# Design review: an antibody Fv against an XRE family regulator

The target is an XRE family DNA-binding transcriptional regulator from Bacillales, possibly a single domain of it.

Target sequence: MVSYEKLRSLLESRGISFRTLRKEVGITSNVAANLNNDRPVSIERLAEICLYLDVPIEAVVEVLPKESD

Starting design: VH: QVQLVESGGGLIQPGGSLRLSCAASGFSIKYKHMSWVRQAPGKGLEWVSVIGAFGGTNYADSVKGRFTISRDNSKNTLYLQMNSLRAEDTAVYYCARLNIPSLKLEYWGQGTLVTVSS VL: QSALTQPPSASGSPGQSVTISCTGTSSNGGLGMMISWYQQHPGKAPKLMIYEVSKRASGVPDRFSGSKSGNTASLTVSGLQAEDEADYYCSSYLADEKEGVFGGGTKLTVL

The two are predicted to dock like this:
Amino acid sequence: MVSYEKLRSLLESRGISFRTLRKEVGITSNVAANLNNDRPVSIERLAEICLYLDVPIEAVVEVLPKESD
Amino acid sequence: QVQLVESGGGLIQPGGSLRLSCAASGFSIKYKHMSWVRQAPGKGLEWVSVIGAFGGTNYADSVKGRFTISRDNSKNTLYLQMNSLRAEDTAVYYCARLNIPSLKLEYWGQGTLVTVSS
Amino acid sequence: QSALTQPPSASGSPGQSVTISCTGTSSNGGLGMMISWYQQHPGKAPKLMIYEVSKRASGVPDRFSGSKSGNTASLTVSGLQAEDEADYYCSSYLADEKEGVFGGGTKLTVL
């Protein structure tokens, strides 16, 4: 399971709207929907986002366990 | 060693054109945010233009329609094409690398002087 | 009108502290975002001193500090030294607008 809450928090703290990220990186509607709903996107899409933000991949995505005990 | 070196400045008449170059070394300008900043003699710093990691550009209102920022990744060089030059464009022009996450200009060149005068 | 307002000058004696202010002139343009500070000696390129309001750039002495309160950012230089005599600029970058802004600059004199 993945979460992009780190990405959303990073953008907010920098005053960067998700619309700006989409426009500057060229994020498609399908990829945007996946990012908004914490669904997988390709590593290449994450790499482009990281290049734009100049951050490592762990700053934008978190891997979560599927269930808790 | 990160280094930015501007060139192409000089004396030009009003209405003329110049192209400034900024040669980068110690890093690749591909996928970097780059900016031009100018400083008129005895005055403060003024932002001129930015080119984003994926090619998005913007300009100060005072230069829109006259100046064009671009880059050539194969030469690792940033450019500023300046057309329809005016006396108020007289300044030292700096190129700088912009860091979006920190909203800072972290590396600066030493500048190149453009003088627009009859 | 500039979005960032700085006093045109400031001064202090060696060893004292001085604070330079940077005030936003609009609710969104000045200080809802990260502020950077640049030092410029005569004839030289600007040098980044402070970024993200309060973080020191590499190699910048601890006596330089930054803060923000409301719509005003501050650069404080403690233990003033003769080499601190320079012009200081605050700056912000508006990522959604792809637009940079600088304050008008403050000339710091060491008496």

All structures and outcomes described here are computed predictions, and none has been measured.

## The CDR-H2 loop and the tip of CDR-H3

The first mutant, H:Phe54Leu, shows a decline in predicted affinity from the starting design. (H: and L: mark the binder's heavy and light chains, each numbered sequentially; target residues have no prefix.) In CDR-H2, the phenylalanine ring lies against Glu24, Val25, Glu48 and Tyr52, whereas leucine reaches only Val25. A broad ring seems better able to span this helical surface, and phenylalanine stays.

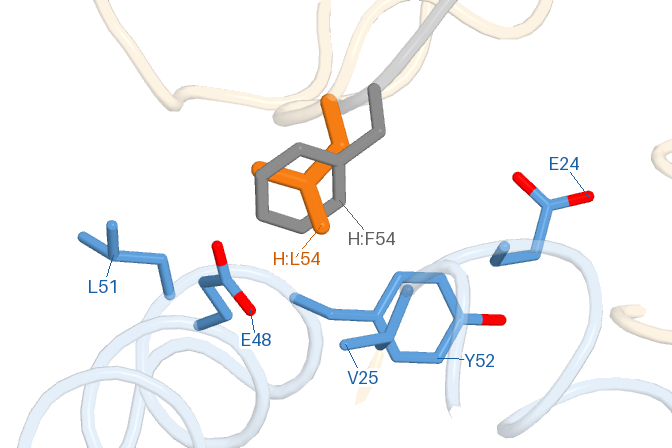
H:Phe54Leu, with the old side chain in gray, the new one in orange, and target residues Glu24, Val25, Glu48, Leu51 and Tyr52 in blue. Each close-up shows one of several predicted models, with close polar atoms joined by dashes; the discussion ignores those that don't recur across predictions.

If H:Pro101Leu is introduced in CDR-H3, predicted binding improves. Proline rests on Leu53, while leucine lies against Leu10 and Arg14 and preserves the backbone hydrogen bond to Arg14. The longer side chain or the freer backbone may outweigh the loss of a hydrogen bond between H:Asn99 and Asp54. This mutant becomes the parent sequence, the design on which further swaps are made.

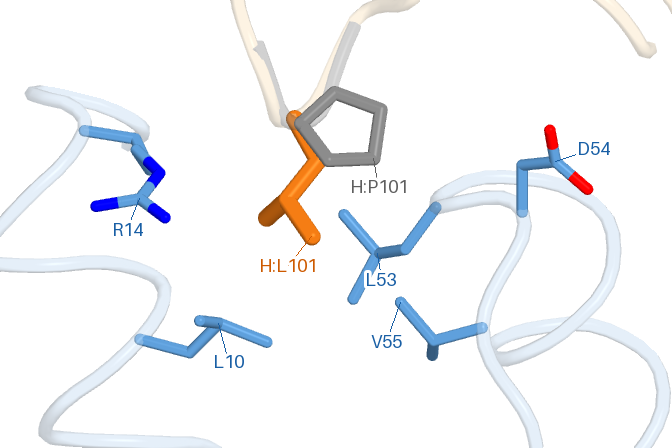
H:Pro101Leu beside Leu10, Arg14, Leu53, Asp54 and Val55.

## Around Leu51, Tyr52 and the target's loops

Against the target, H:Tyr31Leu/H:Ala53Ile makes for a worse predicted binder. In CDR-H1, H:Tyr31 leans on Leu51, but its replacement finds no lasting contact. Isoleucine keeps alanine's contact with Tyr52 and adds Leu51, while Asp54 gains a salt bridge from H:Lys32 and a hydrogen bond from H:Asn99. Either swap could account for the decline, and both are dropped.

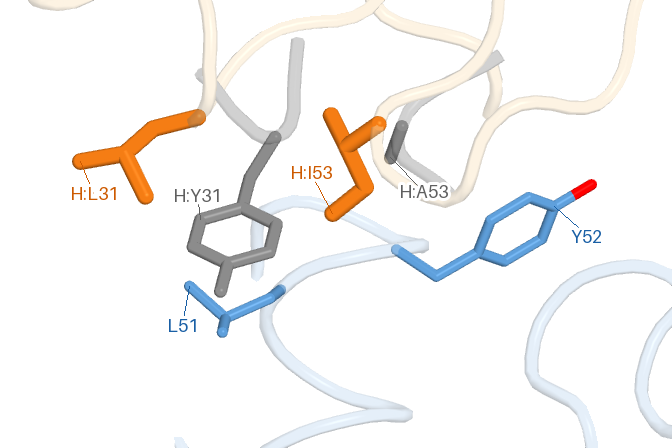
H:Tyr31Leu/H:Ala53Ile beside Leu51 and Tyr52.

With H:Asn99Arg/L:Asp96Gly, modelled affinity falls below that of the parent sequence. Arginine turns a marginal contact with Asp54 into a salt bridge, and H:Arg97 pairs with Asp54 too. In CDR-L3, however, glycine gives up the aspartate's hydrogen bonds to Thr20 and to the side chain and backbone of Ser17. Losing that network is a plausible cause, though the swaps are not tested separately. Neither is kept.

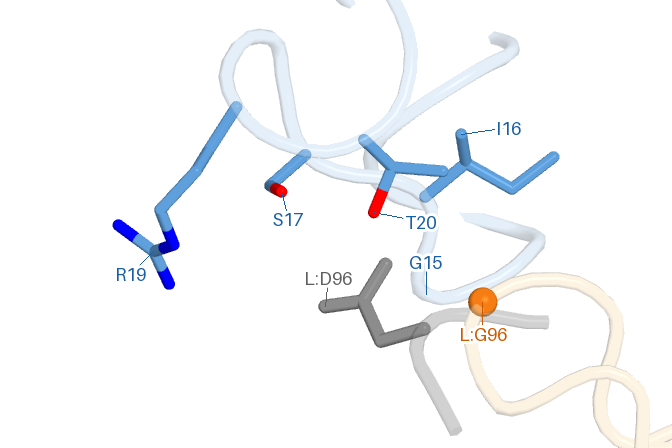
L:Asp96Gly beside Gly15, Ile16, Ser17, Arg19 and Thr20.

## CDR-H2 against the target's helices

Introducing H:Phe54Met is expected to impair binding. In the parent sequence, the ring touches Val25, Glu48 and Tyr52. Methionine loses Val25 but adds Glu24 and Leu51, so the contacts alone do not clearly explain the decline. A flexible chain may be a poor substitute for a rigid, flat ring, and the swap is discarded.

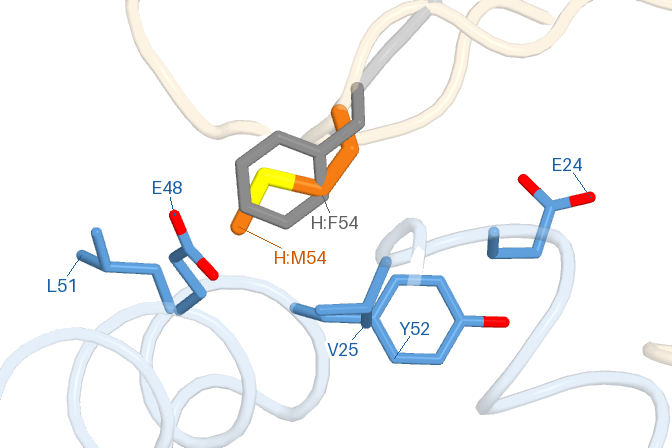
H:Phe54Met among Glu24, Val25, Glu48, Leu51 and Tyr52.

H:Ala53Leu makes for a weaker binder in the model. Leucine extends alanine's contact with Tyr52 to Leu51, and the salt bridge from H:Lys32 to Asp54 reappears. These gains leave the result unexplained, although the extra bulk may crowd the loop against the helix. Alanine stays.

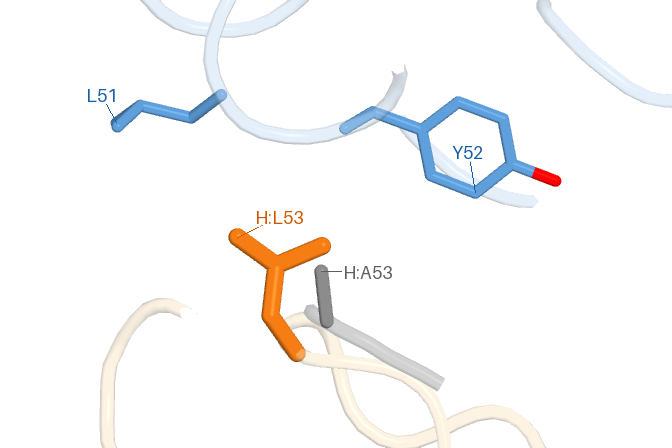
H:Ala53Leu beside Leu51 and Tyr52.

Predicted affinity declines when H:Phe54Leu is retried on the parent sequence carrying H:Leu101. Leucine again holds only Val25, letting go of Glu48 and Tyr52. H:Asn99 regains its bond to Asp54, but H:Ala53 leaves Tyr52, L:Met33 leaves Ser13, and H:Leu101 loses its backbone bond to Arg14. The ring, which is retained, may therefore help seat the other loops as well.

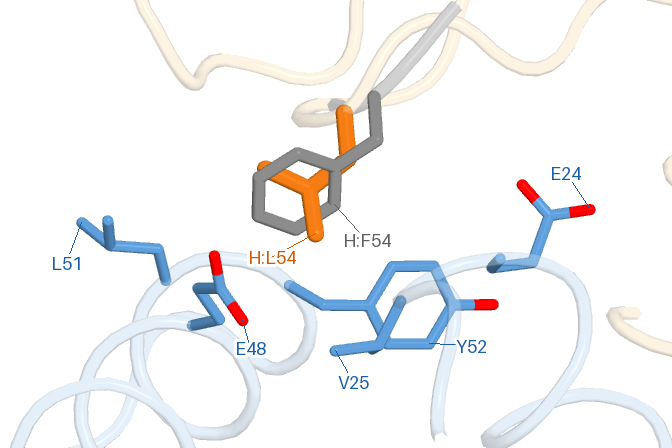
H:Phe54Leu among Glu24, Val25, Glu48, Leu51 and Tyr52.

If H:Gly52Ser is introduced, the computed verdict is an improvement. Glycine has no stable contact here, whereas serine forms a hydrogen bond with Glu24. Its hydroxyl probably helps by giving the carboxylate a partner while adding little bulk. The swap joins H:Pro101Leu in the parent sequence.

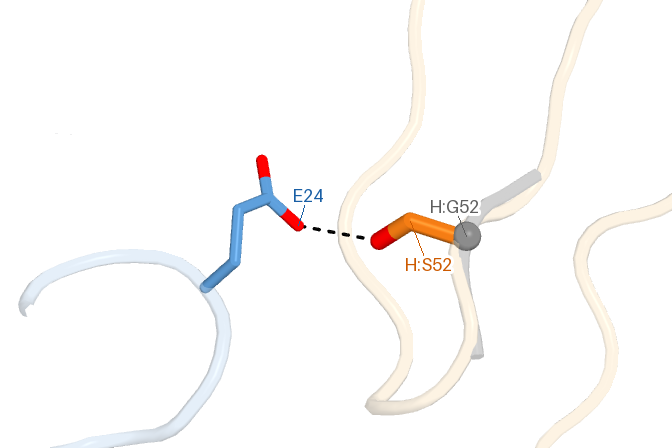
H:Gly52Ser beside Glu24.

## CDR-H3 and its neighbours, from Arg14 to Val55

H:Ile100Met/H:Leu101Tyr makes for a better predicted binder. Methionine keeps isoleucine's contacts with Tyr52 and Leu53, reaches Ile16, and adds a backbone hydrogen bond to Asp54. Tyrosine preserves leucine's interactions with Leu10 and Arg14, and adds contact with Val55, a further hydrogen bond to Arg14 and a backbone-to-backbone bond with Leu53. H:Leu103 also settles against Arg14.

The loop appears to fit more closely through both its side chains and its backbone. This comparison cannot divide the credit, and both swaps enter the parent sequence.

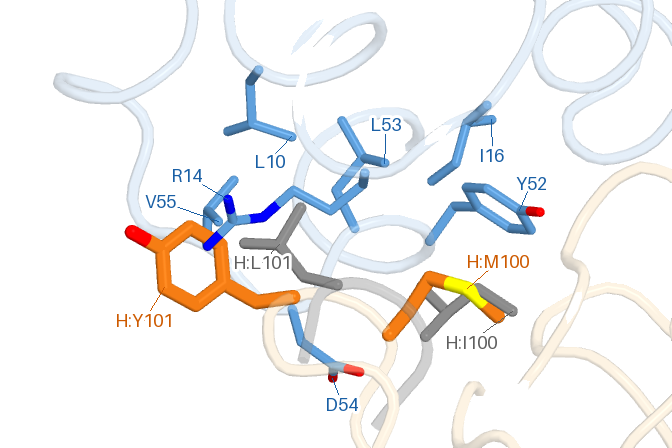
H:Ile100Met/H:Leu101Tyr with Leu10, Arg14, Ile16 and the stretch from Tyr52 to Val55.

For H:Ala53Leu/L:Glu52Val, predicted affinity drops from that of the parent sequence. Valine removes the salt bridge from CDR-L2 to Arg14. Leucine touches Leu51 in place of Tyr52, while H:Phe54 loses both those residues and H:Met100 loses Ile16. Since H:Ala53Leu is unfavorable alone in an earlier background, the cost of the missing salt bridge remains uncertain. Neither swap is carried forward.

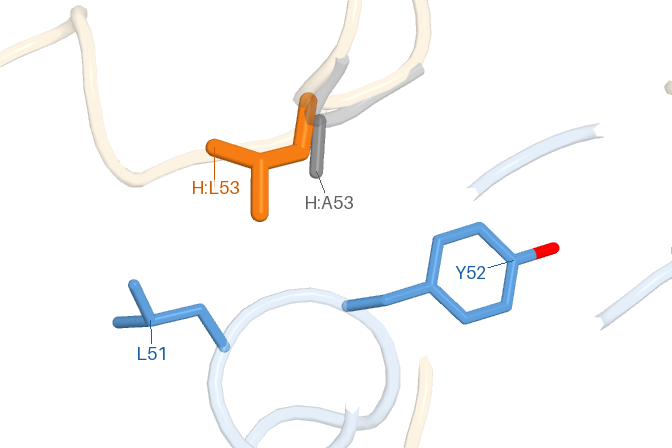
H:Ala53Leu from the paired swap, beside Leu51 and Tyr52.

If H:Tyr101Gln is introduced, binding is expected to stay about the same. Glutamine gives up the side-chain contacts with Leu10 and Arg14 but lies against Asp54 and Val55. The backbone bonds to Arg14 and Leu53 survive, suggesting that they matter more than the ring. The parent sequence keeps tyrosine.

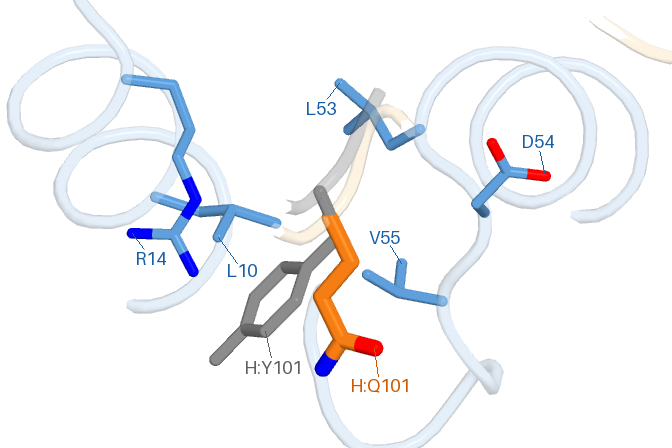
H:Tyr101Gln beside Leu10, Arg14, Leu53, Asp54 and Val55.

H:Tyr101Ser makes for an essentially unchanged binder in the model. Serine touches Asp54 and loses the ring's contacts with Leu10, Arg14 and Val55, yet holds the same backbone bonds. That so small a residue suffices strengthens the inference that the main chain does much of the work here. Tyrosine stays.

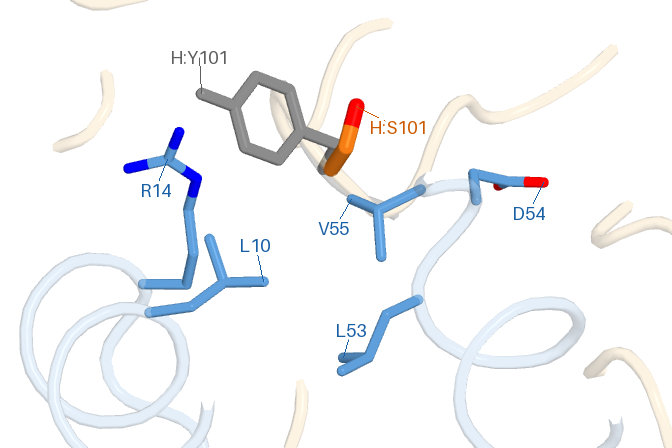
H:Tyr101Ser beside Leu10, Arg14, Leu53, Asp54 and Val55.

Computed affinity declines with H:Met100Val. Valine retains Tyr52 but loses Ile16, Leu53 and the backbone bond to Asp54. Nearby, H:Tyr101 loses its backbone bond with Leu53, H:Leu103 leaves Arg14 and L:Met33 leaves Ser13. Valine and the original isoleucine both branch close to the backbone, and neither reaches Ile16, so a long, unbranched chain seems to seat this loop better. Methionine is retained.

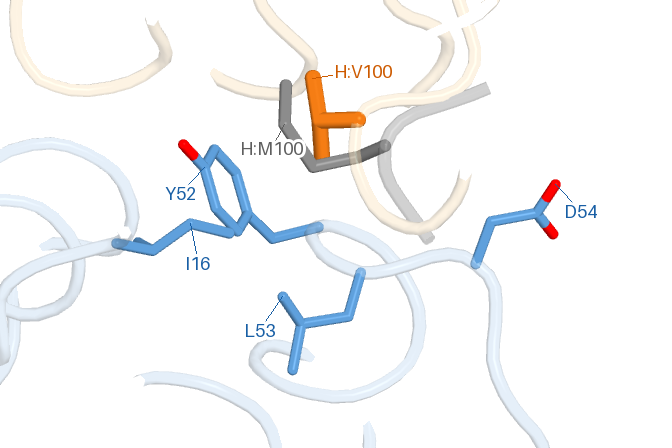
H:Met100Val among Ile16, Tyr52, Leu53 and Asp54.

## The surfaces around Tyr52 and Arg14

Introducing H:Ala53Val brings no clear change in predicted binding. Valine touches Tyr52 as alanine does. H:Lys32 gains its salt bridge to Asp54, while H:Phe54 loses Tyr52 and H:Met100 loses Ile16, changes that may cancel. The site apparently tolerates valine better than the larger leucine, but alanine remains.

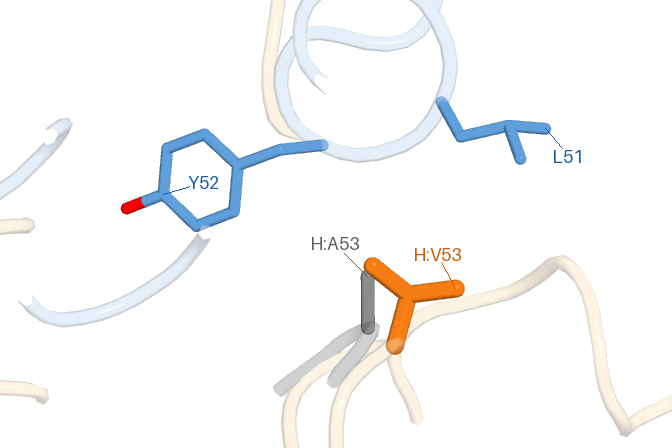
H:Ala53Val beside Leu51 and Tyr52.

Against the target, L:Met33His makes for a binder of about equal predicted strength. In CDR-L1, histidine keeps methionine's contacts with Ser13 and Arg14 and also meets Gly15. This helix end seems to accept either side chain, and the parent sequence is left as it is.

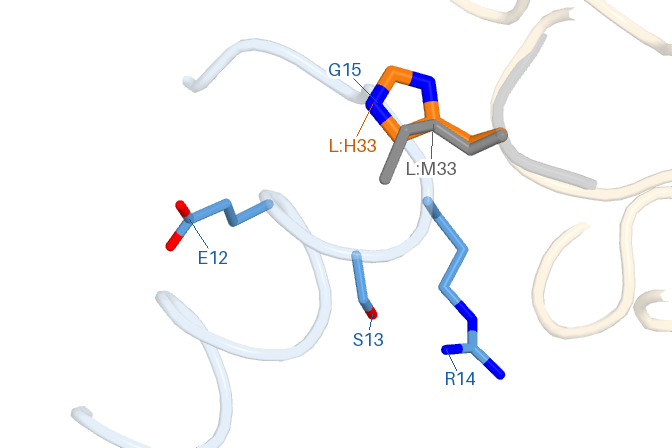
L:Met33His beside Glu12, Ser13, Arg14 and Gly15.

With H:Leu98Glu/H:Tyr101Asp, predicted affinity falls far below that of the parent sequence. The mutant cannot be placed reliably on the target, so its contacts are unknown. In the parent sequence, H:Leu98 only grazes Asp54, and H:Tyr101 lies against Leu10, Arg14 and Val55. New carboxylates might be repelled by Asp54 or be costly to bury among nonpolar residues. Neither swap can be singled out, and both are dropped.

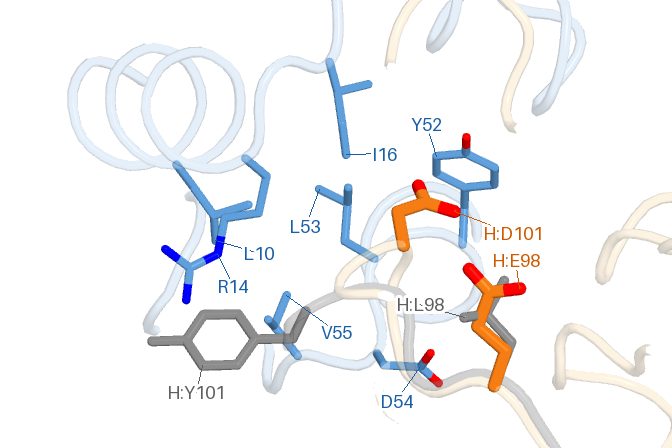
H:Leu98Glu/H:Tyr101Asp laid onto the parent sequence's pose, with Leu10, Arg14, Ile16 and Tyr52 to Val55.

## The interface as a whole

The best design carries H:Gly52Ser/H:Ile100Met/H:Pro101Tyr relative to the start. It is predicted to bind far better than the starting design, and its interface is modelled with confidence.

Final design: VH: QVQLVESGGGLIQPGGSLRLSCAASGFSIKYKHMSWVRQAPGKGLEWVSVISAFGGTNYADSVKGRFTISRDNSKNTLYLQMNSLRAEDTAVYYCARLNMYSLKLEYWGQGTLVTVSS VL: QSALTQPPSASGSPGQSVTISCTGTSSNGGLGMMISWYQQHPGKAPKLMIYEVSKRASGVPDRFSGSKSGNTASLTVSGLQAEDEADYYCSSYLADEKEGVFGGGTKLTVL

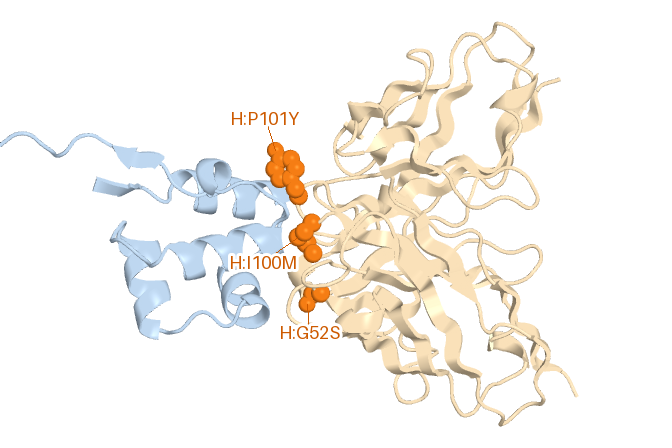
The final complex, with the target in pale blue, the binder in pale orange, and side chains that differ from the start as orange spheres.

In CDR-H3, the predictions favor a long, unbranched hydrophobic residue such as H:Met100, reaching Ile16, Tyr52 and Leu53, in a loop that makes backbone hydrogen bonds to Arg14, Leu53 and Asp54. With that methionine present, H:Tyr101 can give way to glutamine or serine, while the original proline is less favored than leucine in the starting background. In CDR-H2, they favor the aromatic ring of H:Phe54, a small hydrogen-bond donor such as H:Ser52 facing Glu24, and a small residue such as H:Ala53 against Tyr52.

H:Tyr31 on Leu51, L:Asp96 at Ser17 and Thr20, and L:Glu52 opposite Arg14 look worth preserving, though the evidence for each comes only from paired swaps. The predictions argue against leucine or methionine in place of H:Phe54, leucine-sized bulk in place of H:Ala53, valine in place of H:Met100 and, most strongly, acidic residues introduced together at H:Leu98 and H:Tyr101.